# Binder variants against Superinfection exclusion protein

Target, Superinfection exclusion protein: MSKLRISHHPQVPCKAFHVEVSDLDEAIKVRNILVNYDLFQFENRIKPDYANMTTLEEYDEEEGDWIQWYNEDGLDFDEYLRELHQEGEE

Starting binder: GKPVPTKMELQGQISRLIRLLQQFLDSKDPKEKEELFKQGMETGEIVMESAMMLYFISGEISEEQFEAGMKKLFLVLEMLTRSYMRFKAKQAQ

Predicted starting complex, target first:
Amino acid sequence: MSKLRISHHPQVPCKAFHVEVSDLDEAIKVRNILVNYDLFQFENRIKPDYANMTTLEEYDEEEGDWIQWYNEDGLDFDEYLRELHQEGEE
Amino acid sequence: GKPVPTKMELQGQISRLIRLLQQFLDSKDPKEKEELFKQGMETGEIVMESAMMLYFISGEISEEQFEAGMKKLFLVLEMLTRSYMRFKAKQAQ
């Protein structure tokens, strides 16, 4: 399995915040922590709005760079999480 | 030309673009998905133009901020267009 990292994109034009993770379970935990902390900051008026995006990337040795992670069905991390949530509700 | 937007206006358009992507991904209504895609692409154009004006015309954002903003913009547009193309392929089945 390639190296993985979470990239958290706040609503401002700045570099994404990166956290290396070992697997999808850790990626989900880290993503949830970051999203929940953003919401906490918004609810406590530490920041003016709440619009962010969290992606999962894998390191591509051929490209020498991080690329978007996709599951076996071609879904990105955000789409993958949405499918998991829908399955849990059904 | 057009007046140069403020940094707050750029931030608001980035927030709107991210929300449009999320709404597109959450929607199960084909007509709504088509409209959200259209609005997402239109908002993406506004974000690009705003960032270019703030960097090239007014200099109110740094090169680093501009590059980061463009990377974020293209990432969102890639996610939106990949998902849209998948949606259209399923409709054609």

All structures and binding effects here were computed, not measured, and may be mistaken.

## Helix 3 and the middle of helix 1

Candidate 1 made V76L/R82M in the starting binder, the initial template. After these substitutions, predicted affinity for the target was far lower. Binder V76 had rested against target M53, while binder R82 had packed against target Y70 and hydrogen-bonded to both Y70 and the G74 backbone. Methionine cannot reproduce those bonds, and leucine may have crowded M53. The candidate could not be placed reliably on the target, however, so both explanations remained conjecture.

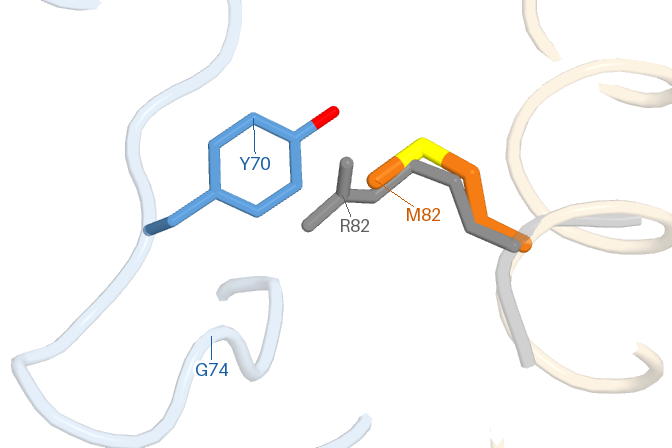
R82M near target Y70 and G74, with the variant overlaid on the template's pose, the old side chain gray, the new one orange and target residues blue. These views use one predicted model apiece and draw its polar contacts as dashes; the discussion ignores those that don't recur across predictions.

Candidate 2 carried L21R in helix 1. Predicted affinity stood far above that of the template. The leucine had only grazed target M53, whereas the arginine formed salt bridges with target D76 and D78. A long, positive side chain appeared to suit this acidic patch, outweighing the loss of packing between binder E64 and target K15. This candidate became the template.

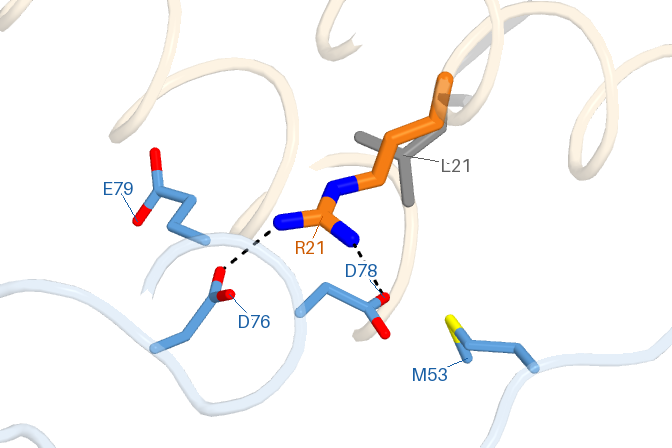
L21R with target M53, D76, D78 and E79.

Candidate 3 combined A68V/R82V in helix 3. Following these substitutions, modelled binding was reduced. Binder V68 touched target K15 as well as C14, but V82 gave up the arginine's hydrogen bond and packing with target Y70. Binder K72 gained contacts with target H9 and the C14 backbone, while binder L75 left H9. Losing the arginine seemed the likelier cause, although neither substitution was isolated.

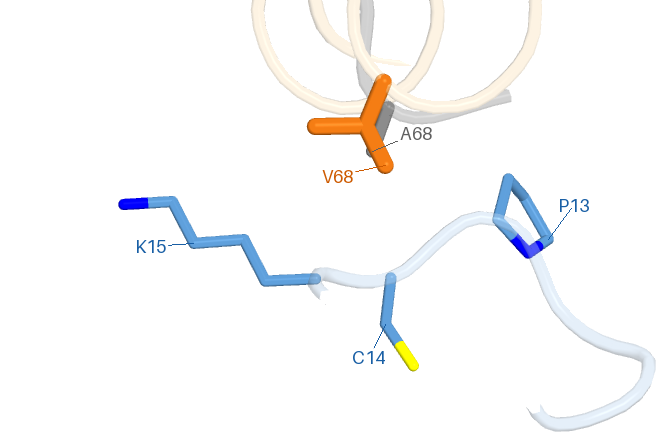
A68V beside target P13, C14 and K15.

Candidate 4, with R86K in helix 3, showed approximate parity with the template in computed affinity. Lysine kept the hydrogen bond to the target's G74 backbone and the salt bridge with its E79, losing only the packing against target L75. The polar contacts therefore seemed to matter more than that packing. The template retained R86.

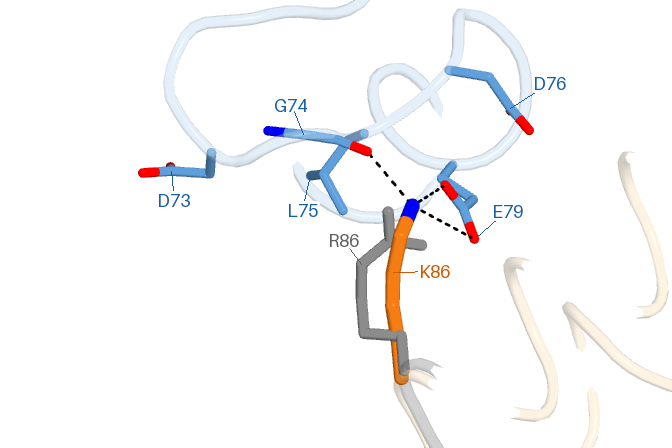
R86K among target G74, L75, D76 and E79.

Candidate 5 paired A68E/M79L in helix 3. With these, predicted binding improved. Binder E68 lay against target C14 and K15, where alanine had reached only C14. Binder residue 79 exchanged target M53 and T55 for D76, and binder R82 lost its hydrogen bond to target Y70. Glutamate may have complemented the positive K15, though no salt bridge appeared, and the gain could not be assigned to either substitution. Both were carried into the new template.

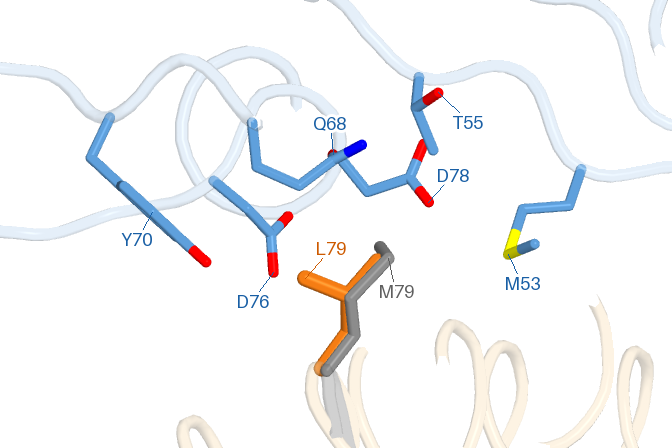
M79L with target M53, T55, Y70 and D76.

## Around the target's P10–K15 loop

Candidate 6 carried I14M in helix 1. After this substitution, predicted affinity was about the same. Isoleucine had packed against target Q11, which methionine only brushed. Elsewhere, binder Q65 met target P13 and binder K72 met target H9, perhaps offsetting the loss. The template kept I14.

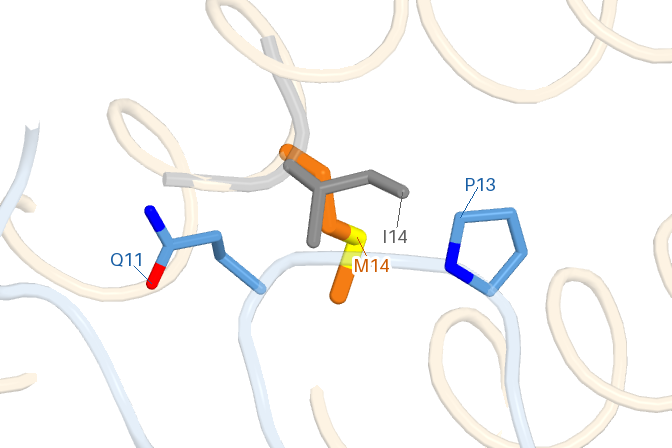
I14M beside target Q11 and P13.

Candidate 7 introduced Q11I in helix 1. Computed affinity stood roughly level with that of the template. The binder's glutamine had contacted target Q11 and V12, while isoleucine held only V12. The glutamine had made no hydrogen bond to the target, which may explain why its amide was dispensable. The substitution was not kept.

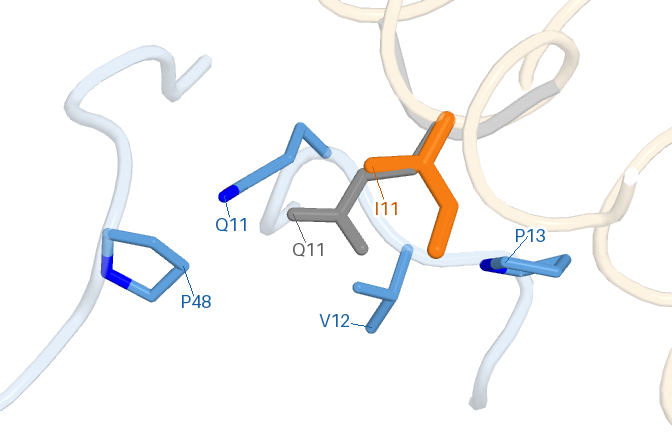
Binder Q11I with target Q11, V12, P13 and P48.

Candidate 8 made K7L in helix 1. Following it, modelled binding was essentially unaltered. The lysine had no lasting contact with the target, and leucine settled against target P13. This nonpolar contact was perhaps too peripheral to matter, and the template stayed as it was.

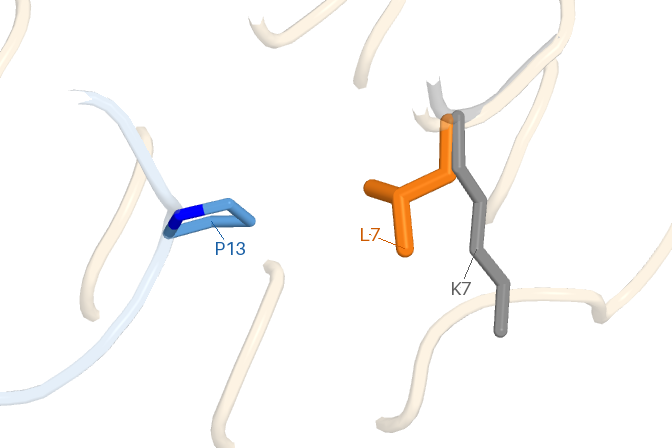
K7L next to target P13.

Candidate 9, with Q11Y/K28S, showed near parity with the template in predicted affinity. Binder Y11 lay against target V12 and P13 instead of Q11 and V12. In a binder loop, K28 had skimmed target Q86, and serine found no stable partner. An aromatic ring at position 11 seemed to be accommodated without clear benefit, and neither substitution was retained.

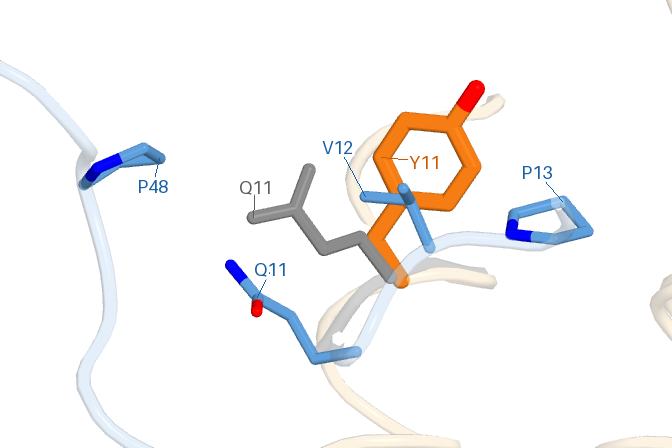
Binder Q11Y with target Q11, V12, P13 and P48.

Candidate 10 combined R19N/K72I, in helices 1 and 3. With these, predicted binding held about steady. Binder R19 had formed a salt bridge with target D49, bonded to the Y50 backbone and touched A51, all of which asparagine lost. Binder K72 had hydrogen-bonded to the target backbone at P10 and V12, whereas isoleucine nestled among target H9, V12, P13 and M53. Helix 1 also rearranged its packing along the target loop, and binder S15 lost its bond to target D49. New hydrophobic contact may have balanced the polar losses. The template was unchanged.

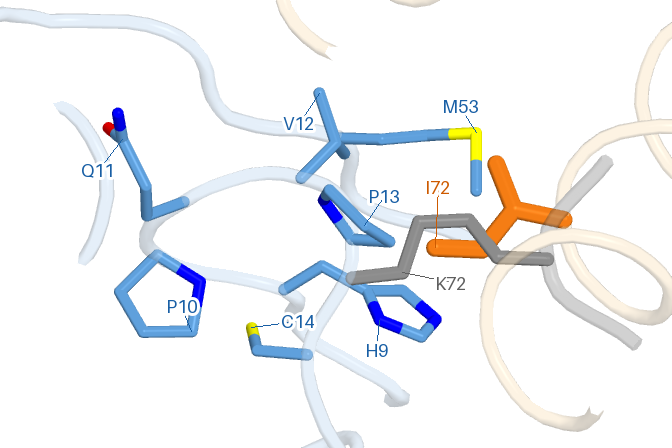
K72I with target H9, the P10–C14 stretch and M53.

## The target's acidic patch and the loop around K15

Candidate 11 paired S15A/R21K in helix 1. After these substitutions, computed affinity was much the same. Binder residue 15 traded its hydrogen bond to target D49 for packing against target Q11, which binder Q11 no longer touched. Binder K21 kept the salt bridge to target D78, lost the one to D76 and leaned on M53. Retaining the positive charge may have been enough, although alanine could have masked a cost. Neither substitution was adopted.

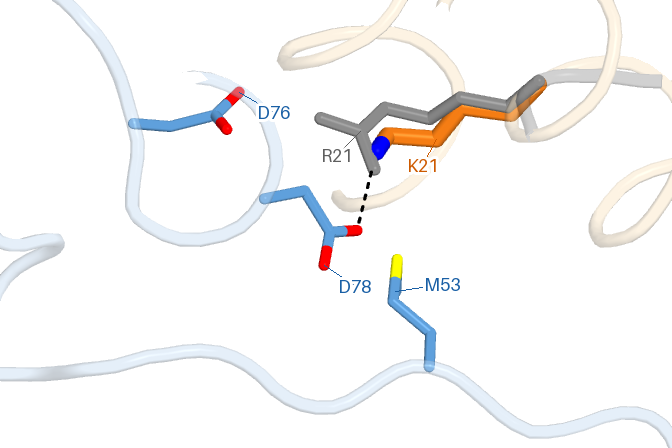
R21K with target M53, D76 and D78.

Candidate 12 carried R21L/E68N. Predicted affinity stood below that of the template. Binder L21 lost the salt bridges to target D76 and D78 and scarcely reached M53, while binder N68 still lay against target C14 and K15. New contacts from binder L25 to target D78 and from binder E78 to target Y70 evidently did not compensate. The missing salt bridges were the more plausible cause.

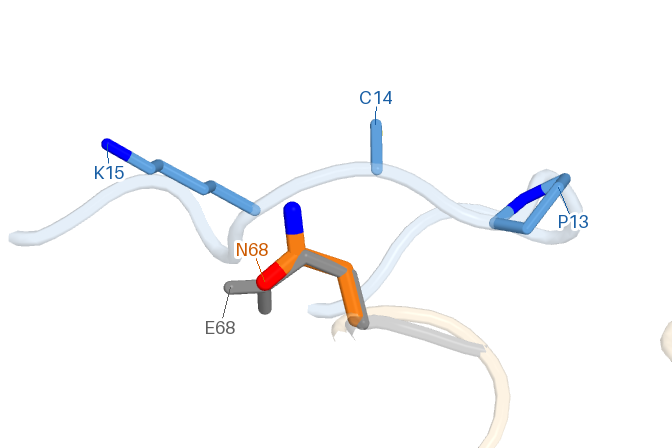
E68N beside target P13, C14 and K15.

Candidate 13 combined Q11I/E68N. Following these substitutions, modelled binding was practically unaltered. Both new side chains kept their predecessors' partners, and binder I18 gained contact with target Q11. Since Q11I alone had been neutral, position 68 did not appear to need a negative charge, which pointed to R21L as the liability in candidate 12. The template was retained.

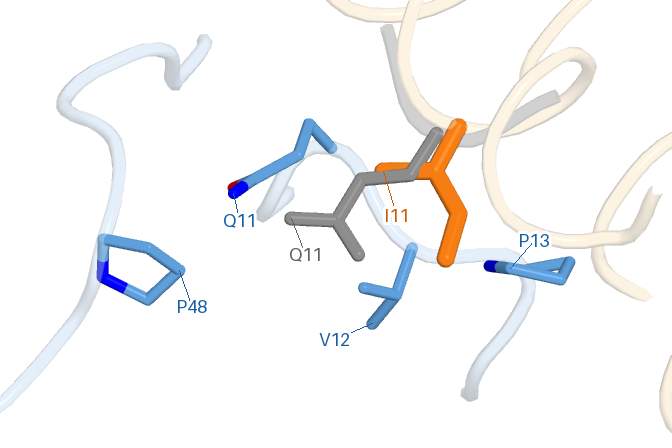
Binder Q11I near target Q11, V12, P13 and P48.

Candidate 14, with E68K alone, showed a loss in predicted affinity relative to the template. Lysine touched target C14 and K15 just as glutamate had, so the contacts themselves did not explain the result. Repulsion from the positive K15 was a reasonable inference, consistent with the tolerance of neutral asparagine. The template kept E68.

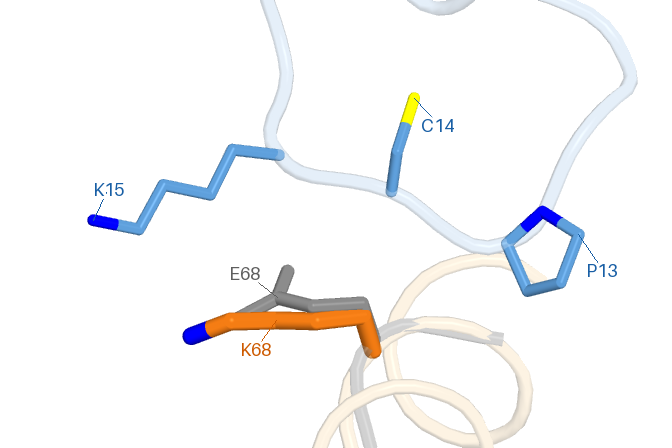
E68K beside target P13, C14 and K15.

Candidate 15 made R21L on its own. With it, predicted binding weakened. The salt bridges to target D76 and D78 again gave way to a glancing contact with M53, despite new packing of binder L25 against target D78. Together with candidates 2 and 11, this supported a preference for positive charge at position 21, and R21 stayed.

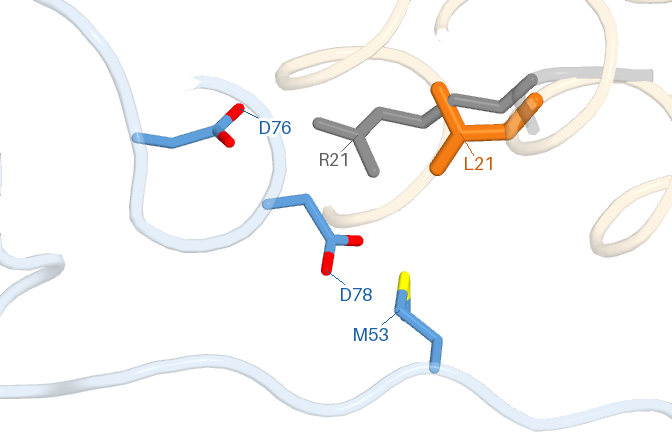
R21L with target M53, D76 and D78.

Candidate 16 paired K28L/L79S. After these substitutions, predicted affinity was far lower. Binder residue 28 lost its faint contact with target Q86, and S79 hydrogen-bonded to target D76 where leucine had packed against it. The binder shifted on the target, separating its I14 from target Q11 and breaking the bonds from its K72 to the target backbone at P10 and V12. Because position 28 had tolerated serine in candidate 9, lost bulk at position 79 was the likelier cause, though it was not tested alone.

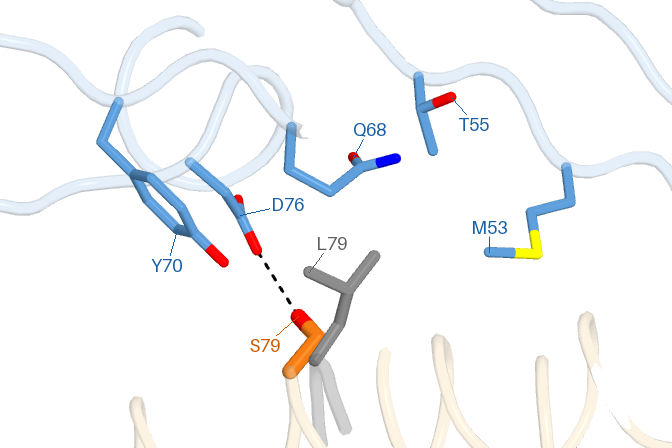
L79S with target M53, T55, Q68, Y70 and D76.

## The whole interface

The best design overall was candidate 5, which carried L21R/A68E/M79L. It was predicted to bind far better than the starting binder, and its interface was modelled with confidence.

Final binder: GKPVPTKMELQGQISRLIRLRQQFLDSKDPKEKEELFKQGMETGEIVMESAMMLYFISGEISEEQFEEGMKKLFLVLELLTRSYMRFKAKQAQ

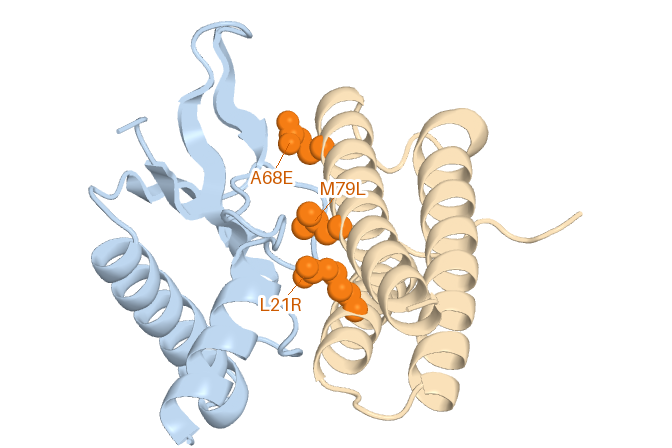
The final complex, with the target pale blue, the binder pale orange and side chains that differ from the start as orange spheres.

The predictions most clearly favored a long, positive side chain at binder position 21, facing target D76 and D78. Arginine reached both, and lysine appeared to serve too. Along helix 3, they favored glutamate or neutral asparagine at 68, beside target K15, and either arginine or lysine at 86, beside target E79. Paired substitutions suggested, less firmly, a bulky nonpolar residue at binder position 79 and arginine at 82, against target Y70 and G74.

Binder positions 7, 11 and 14 accepted different hydrophobic side chains without predicted gain. The choices to avoid were leucine at 21 and lysine at 68, and probably also a small polar residue at 79 or a nonpolar replacement for the binder's R82.